A minibinder against a DUF2958 domain-containing protein

The binder covers a stretch of β-sheet, a short helix and the neighboring loops of a DUF2958 domain-containing protein from Atopobiaceae. This surface mixes aromatic and aliphatic side chains with several glutamates. All structures and outcomes here are computed, and none has been tested experimentally.

Target sequence: MQERLIPDEVAATIPALGATEECEAPLAAVHLFTPAGGWDWYLTEYDPETGEAFGLVRGIETEWGYFSVSEMEGLNCSRGASLVERDLHFAPRPAREFE

Starting binder, a helical protein of 94 residues: KARTRILLFVASILRRIRRDGLDEEDAKNIIRFTLAQLISFIARRAARRLSKRADRRLYRREYIAEIIEKTNKAKNLEELLELTNEIVRLIERQ

Folding the sequences together gives this model.
Amino acid sequence: MQERLIPDEVAATIPALGATEECEAPLAAVHLFTPAGGWDWYLTEYDPETGEAFGLVRGIETEWGYFSVSEMEGLNCSRGASLVERDLHFAPRPAREFE
Amino acid sequence: KARTRILLFVASILRRIRRDGLDEEDAKNIIRFTLAQLISFIARRAARRLSKRADRRLYRREYIAEIIEKTNKAKNLEELLELTNEIVRLIERQ
């Protein structure tokens, strides 16, 4: 069952877009991942109204940039799990540790 | 190298469809996700020339919206795979 990847209470803890632009070592507040595919997103900033995030993307390449959480929410497998899940055991830590 | 990783990822999805018995809707959603990530990757790379993060955000949003609409219009797995091949070739030309 697909709900919000980032519930409102979690979203409230994540800096707004632009908020960490001047931070030397911004914290990854949330880790999203693909159970099947080995891709990871570490959010340092998030806007729950638009579903946009900024952070470290480990997919085709490892890079900093914008990505859409709402796009991920729209893509589900019928056999249960979402293609992208939120890491429920993730404690905030500097995102650059995952570079 | 990025092109190879993309092709291997798509191929692994296709093999899983045949082996694991995922239905066609699951396969289409996996390919749509892959396309979105490929397109997002291209958009982020192209936007790097822009110095302001706000401009990079806007560029990515506009670039992706057009192509997401195309993937939503694809009616079957074959059309989605053709779109994927087109995007991969675009990446290879860069």

Each mutant is built on and compared with the reference, the best design up to that point. Replacements are always in the binder.

Mutant 1. Glutamine 37 to leucine and arginine 60 to valine. Gln37 lies against target Trp39 and Trp41, while Arg60 touches target Tyr66 and Phe67, hydrogen-bonds to the Tyr66 backbone and pairs with Glu71. Predicted affinity is higher, and the mutant becomes the reference. Leu37 meets the same tryptophans, plausibly a better match for their nonpolar rings. Val60 keeps only the Tyr66 packing, and binder Asp23 gains a salt bridge to target Arg79.

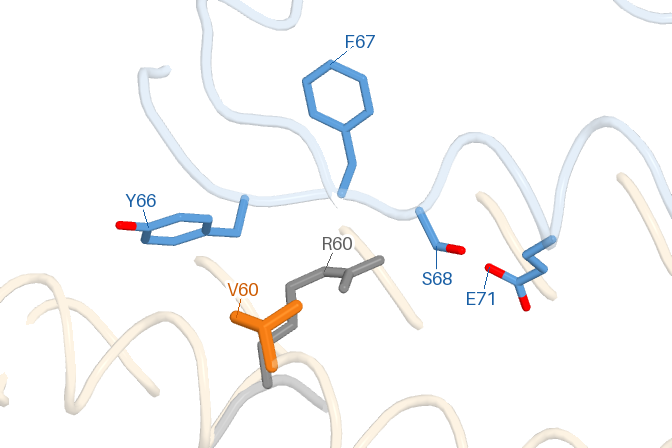
Arginine 60 to valine near target Tyr66, Phe67 and Glu71, with the old side chain gray, the new one orange and target residues blue. Throughout, dashed lines are the polar contacts of just the one model drawn; a bond that most other predictions lack is treated as absent in the text.

Mutant 2. Phenylalanine 9 to leucine and arginine 53 to asparagine. Phe9 rests on target Thr34 and Trp39. Arg53 lies along target Glu21, Phe54 and Tyr66, with a salt bridge to Glu45 and a hydrogen bond to Tyr66. The mutant underperforms badly in silico and has no reliable docked structure. Short, neutral asparagine probably cannot reproduce the arginine's network, though the lost ring may also matter.

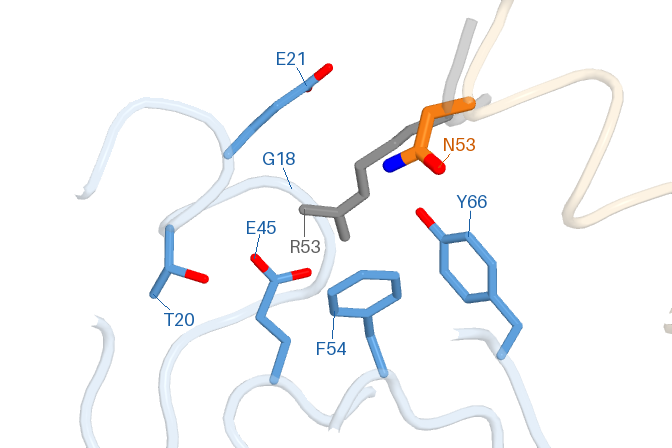
Arginine 53 to asparagine, overlaid on the reference pose near target Glu21, Glu45, Phe54 and Tyr66.

Mutant 3. Alanine 36 to leucine and phenylalanine 41 to tyrosine. Ala36 touches only target Glu71, and Phe41 sits against target Ile60, Glu61 and Glu63. The pair is expected to enhance affinity greatly, and both replacements are carried forward. Leu36 reaches Met72 and Leu75 as well as Glu71, covering more of the target's helix. Tyr41 retains the ring contacts and adds a hydrogen bond to Glu61. Either could supply the gain.

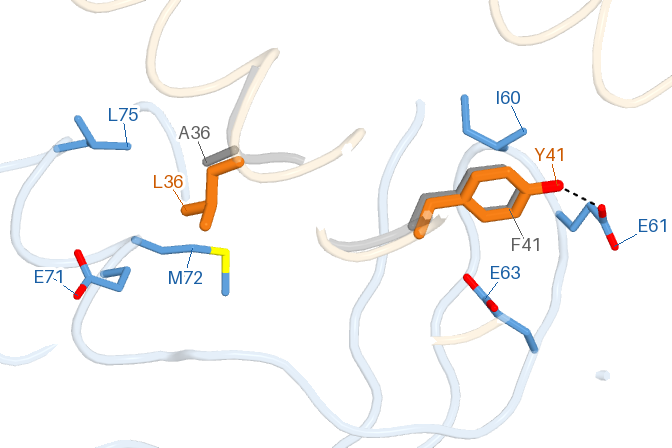
Phenylalanine 41 to tyrosine and alanine 36 to leucine, with target Ile60, Glu61, Glu63, Glu71, Met72 and Leu75.

Mutant 4. Phenylalanine 33 to leucine and leucine 36 to methionine. Phe33 nestles among target Thr34, Met72, Leu75, Leu83 and Val84, next to where Leu36 covers the target's helix. Predicted affinity is lower. Leu33 no longer reaches Thr34 or Met72, Met36 misses Leu75, and binder Asn29 loses its hydrogen bond to the Leu75 backbone. Both new residues are hydrophobic, so shape is the likely problem.

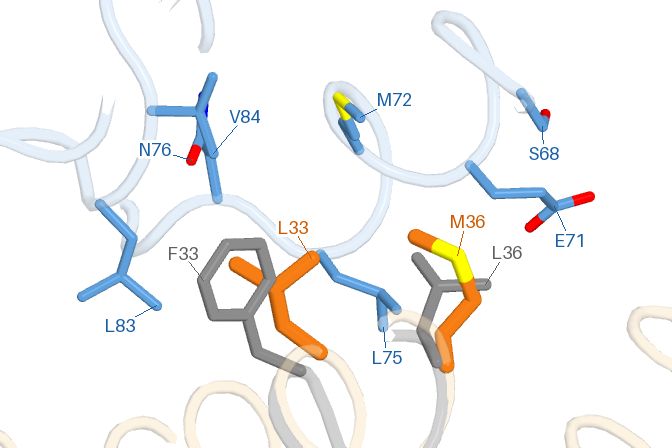
Phenylalanine 33 to leucine and leucine 36 to methionine, with target Glu71, Met72, Leu75, Leu83 and Val84.

Mutant 5. Phenylalanine 9 to valine, glutamate 25 to lysine and arginine 61 to glutamate. Phe9 contacts target Trp39 and Ile60, Glu25 has no stable partner, and Arg61 pairs with target Glu52. This combination underperforms in silico. Val9 only grazes its neighbors, Lys25 finds no lasting contact, and the binder's new Glu61 puts a negative charge near Glu52. Thinner packing and repulsion may both contribute.

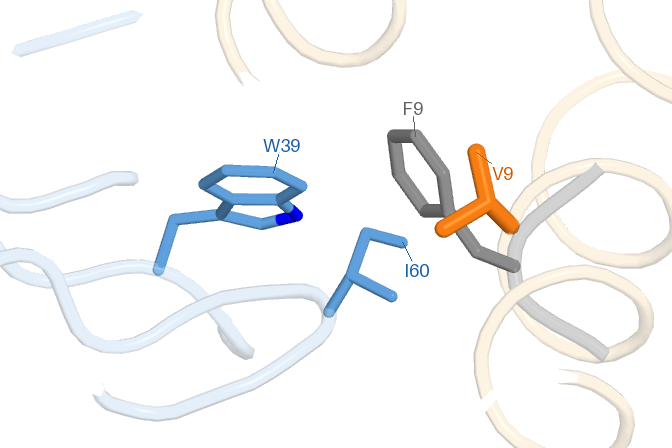
Phenylalanine 9 to valine beside target Trp39 and Ile60.

Mutant 6. Arginine 32 to tyrosine, arginine 53 to histidine and isoleucine 64 to valine. Arg32 leans on target Leu75, Arg53 bridges to target Glu45 and bonds to Tyr66, and Ile64 brushes target Ser68 and Glu71. Predicted affinity is far lower, and the binder cannot be placed with confidence. Histidine is shorter than arginine and mostly uncharged, so it may forfeit the salt bridge, but its effect is not isolated.

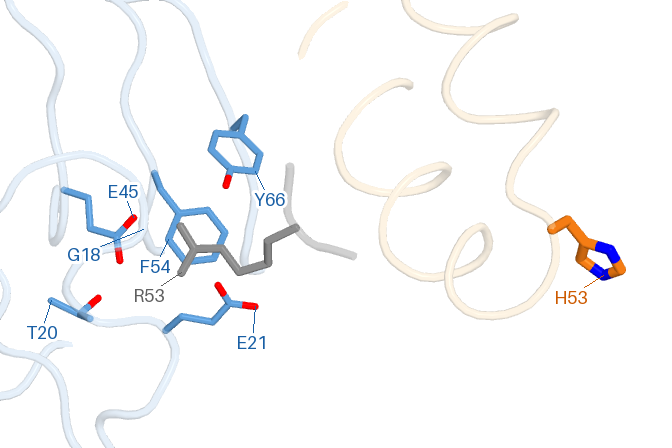
Arginine 53 to histidine, superimposed on the reference pose with target Glu21, Glu45, Phe54 and Tyr66.

Mutant 7. Arginine 53 to tyrosine and arginine 57 to tryptophan. Arg53 holds its contacts around target Glu45, and Arg57 lies on target Glu52 and Tyr66. These replacements are expected to reduce affinity sharply, and no dependable binding mode emerges. Two bulky rings remove positive charge facing an acidic area and may also crowd it.

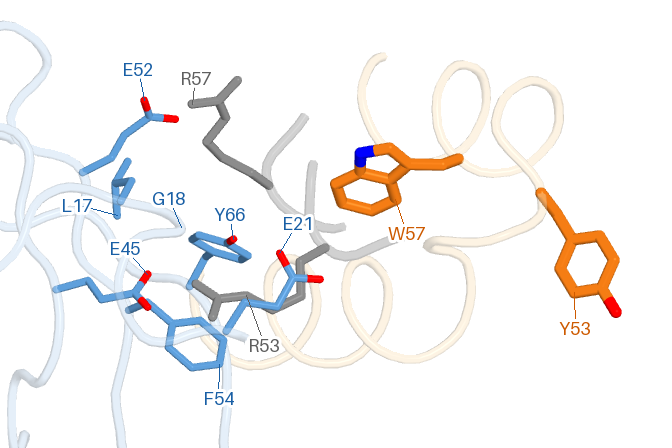
Arginine 53 to tyrosine and arginine 57 to tryptophan, overlaid on the reference pose near target Glu45, Glu52, Phe54 and Tyr66.

Mutant 8. Phenylalanine 33 to tyrosine and valine 60 to tyrosine. Phe33 occupies the hydrophobic patch around target Met72 and Leu83, and Val60 touches target Tyr66. In silico, the mutant underperforms by a wide margin. Tyr60 adds contact with Phe67, but Tyr33 loses Met72, and backbone hydrogen bonds to target Ile60 and Leu75 disappear elsewhere. A hydroxyl may sit poorly in the nonpolar patch, or the added bulk may shift the binder.

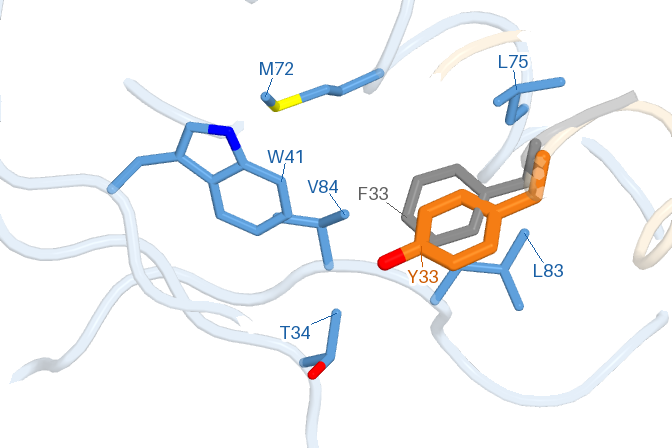
Phenylalanine 33 to tyrosine among target Thr34, Trp41, Met72, Leu75, Leu83 and Val84.

Mutant 9. Arginine 44 to lysine and arginine 56 to tyrosine. Arg44 runs across target Val57, Glu63, Gly65 and Tyr66, forming a salt bridge with Glu63 and a hydrogen bond to the Tyr66 backbone. Arg56 also rests on Tyr66. Predicted affinity is much lower, and the binder's placement is uncertain. Lysine keeps the charge but lacks the flat guanidinium group that can bond in several directions. Tyr56 could also be responsible.

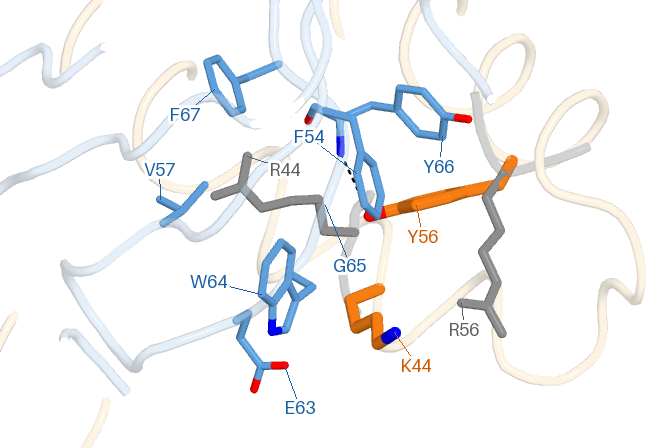
Arginine 44 to lysine and arginine 56 to tyrosine, with target Val57, Glu63, Gly65 and Tyr66.

Mutant 10. Alanine 2 to threonine and arginine 53 to methionine. Ala2 only skims target Ile60 and Glu61, while Arg53 links target Glu45 and Tyr66. The mutant falls far short of the reference in silico, without a trustworthy model of the complex. Methionine offers a long chain but no charge or hydrogen-bond donor. With position 2 so peripheral, the lost arginine is the likelier cause.

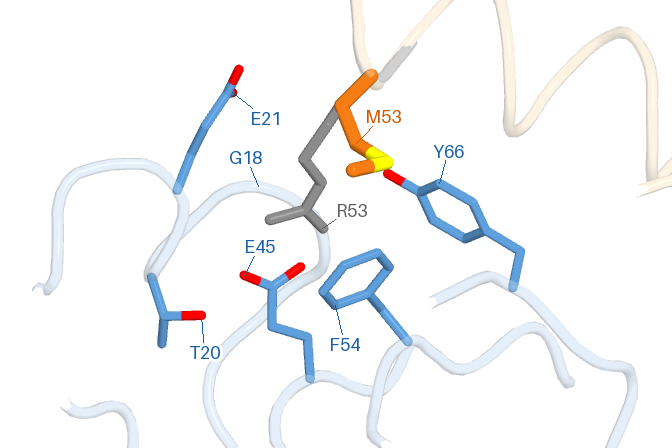
Arginine 53 to methionine, placed on the reference pose beside target Glu21, Glu45, Phe54 and Tyr66.

Mutant 11. Leucine 36 to isoleucine and isoleucine 64 to threonine. Leu36 spans target Glu71, Met72 and Leu75, and Ile64 lightly touches target Ser68 and Glu71. A large reduction in affinity is expected. Ile36 retains only Leu75, Thr64 just reaches Glu71, and backbone hydrogen bonds to target Leu75 and Tyr66 are lost. Isoleucine branches closer to the main chain than leucine, which probably limits its coverage.

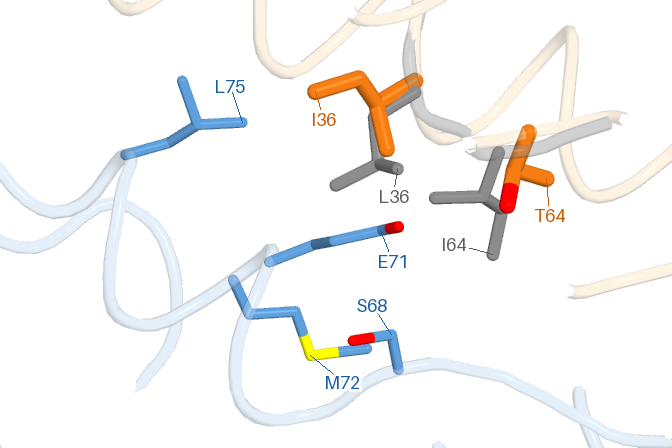
Leucine 36 to isoleucine and isoleucine 64 to threonine, with target Ser68, Glu71, Met72 and Leu75.

Mutant 12. Leucine 36 to tyrosine and arginine 44 to tyrosine. Leu36 sits on the target's helix, and Arg44 pairs with target Glu63. Predicted affinity drops steeply. Tyr36 gains a hydrogen bond to the target Ser68 backbone but leaves Leu75. Tyr44 preserves the packing and the backbone bond, though not the salt bridge, and binder Tyr41 loses its bond to target Glu61. Covering a similar surface seems not to compensate for these losses.

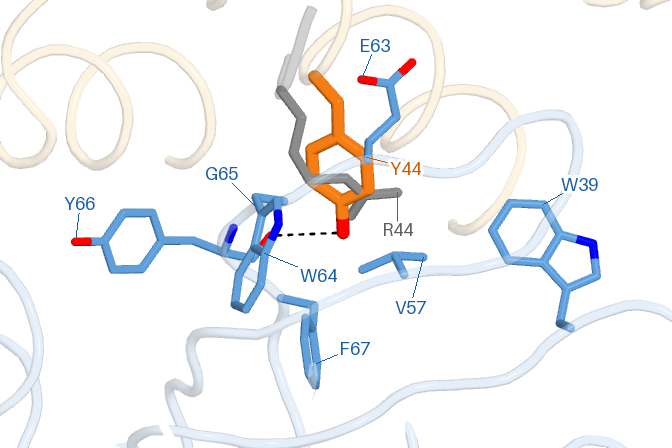
Arginine 44 to tyrosine beside target Val57, Glu63, Gly65 and Tyr66.

Mutant 13. Aspartate 26 to tyrosine and arginine 44 to glutamine. Asp26 has no persistent contact in the reference, whereas Arg44 stretches from target Val57 to Tyr66. This mutant underperforms in silico. Tyr26 picks up target Gly80. Gln44 still bonds to the Tyr66 backbone but packs only against Gly65, and binder Tyr41 again loses its hydrogen bond. Position 44 appears to need both reach and charge.

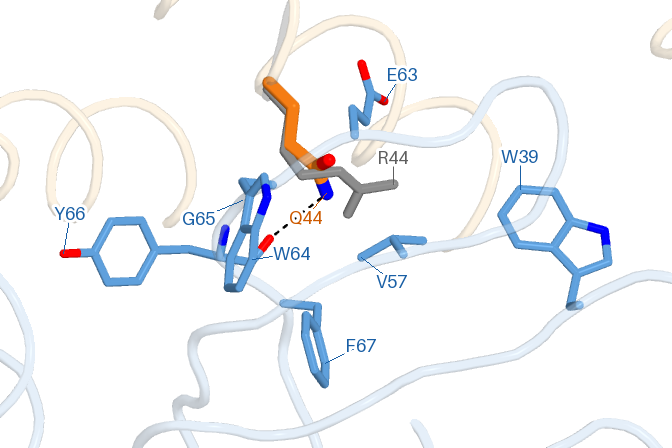
Arginine 44 to glutamine near target Val57, Glu63, Gly65 and Tyr66.

Mutant 14. Leucine 36 to lysine, arginine 53 to glutamine and arginine 57 to methionine. Leu36 covers target Met72 and Leu75, Arg53 pairs with target Glu45, and Arg57 touches target Glu52 and Tyr66. The set is expected to reduce affinity severely and yields no convincing docked model. It brings charge to a largely hydrophobic contact and removes charge from an acidic one, and either could be costly.

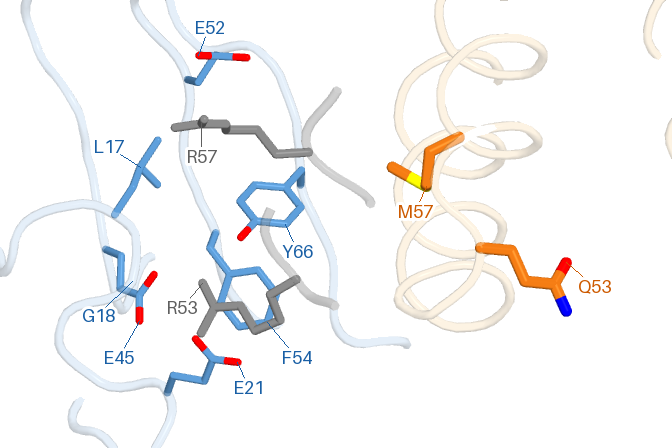
Arginine 53 to glutamine and arginine 57 to methionine, overlaid on the reference pose near target Glu45, Glu52, Phe54 and Tyr66.

Mutant 15. Arginine 53 to serine and isoleucine 68 to valine. Arg53 contacts target Glu21, Glu45, Phe54 and Tyr66, and Ile68 rests on target Glu71. Predicted affinity is far lower. Val68 keeps its contact, and Ser53 hydrogen-bonds to Glu21 while preserving a backbone bond to Tyr66. The Glu45 salt bridge and Phe54 packing are gone, which suggests that hydrogen bonding alone cannot stand in for this arginine.

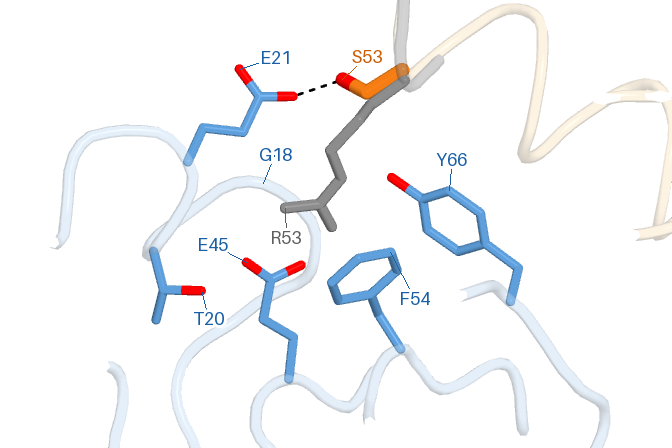
Arginine 53 to serine with target Glu21, Glu45, Phe54 and Tyr66.

Mutant 16. Aspartate 26 to glutamate, isoleucine 30 to leucine and arginine 57 to leucine. Asp26 lacks a stable partner, Ile30 grazes target Leu83, and Arg57 lies on target Glu52 and Tyr66. The mutant outperforms the reference in silico and takes its place. The contacts are essentially unchanged and do not explain the gain. Leu57 meets the same two residues, so a charge appears unnecessary there.

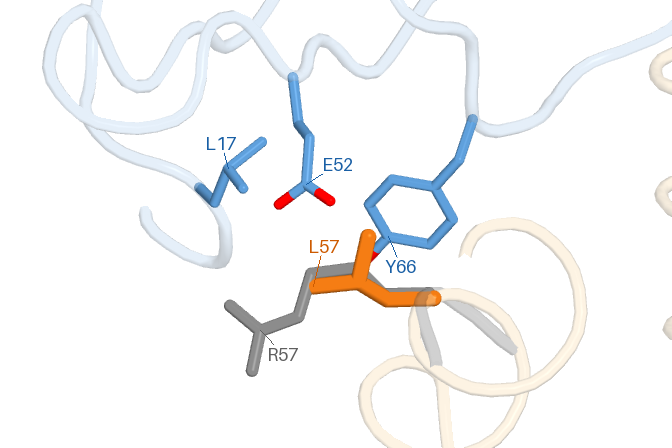
Arginine 57 to leucine beside target Leu17, Glu52 and Tyr66.

Mutant 17. Asparagine 29 to valine and arginine 53 to isoleucine. Asn29 hydrogen-bonds to the backbone of target Leu75, and Arg53 engages target Glu45 and Tyr66. Predicted affinity is much lower, with no well-defined complex. Neither new side chain can form hydrogen bonds, so polar anchors are probably lost at both ends of the site.

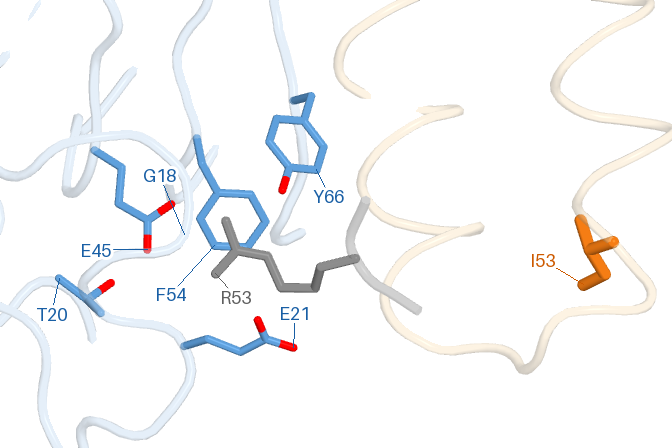
Arginine 53 to isoleucine, superimposed on the reference pose near target Glu21, Glu45, Phe54 and Tyr66.

The best design overall is mutant 16, which carries Glu26, Leu30, Leu36, Leu37, Tyr41, Leu57 and Val60. Its interface is modelled with confidence, and its predicted affinity is far higher than that of the starting binder.

Final sequence: KARTRILLFVASILRRIRRDGLDEEEAKNLIRFTLLLLISYIARRAARRLSKRADRLLYVREYIAEIIEKTNKAKNLEELLELTNEIVRLIERQ

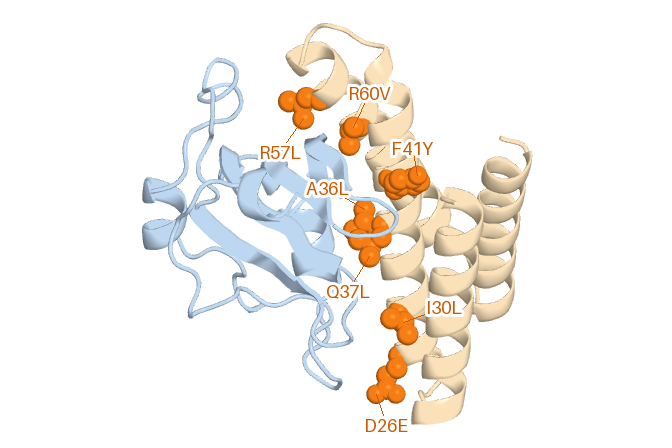
The final complex, with the target pale blue, the binder pale orange and side chains that differ from the start as orange spheres.

The predictions favor a closely fitted hydrophobic center: binder Phe33 in the patch around target Met72, Leu83 and Val84, Leu36 on the target's helix, Leu37 against target Trp39 and Trp41, and Phe9 over target Trp39 and Ile60. Beside it, they favor Tyr41 bonding to target Glu61, Asn29 bonding to the target Leu75 backbone, and modest nonpolar residues at binder positions 57 and 60 on target Tyr66.

They also favor two arginines, binder Arg44 for target Glu63 and Arg53 for target Glu45, each combining a salt bridge with packing and hydrogen bonding to Tyr66. Every mutant lacking either underperforms in silico, although none changes that position alone. The changes to avoid, on this computed evidence, are replacing those arginines, shrinking Phe9, altering the shape of Phe33 or Leu36, and placing a negative charge opposite target Glu52.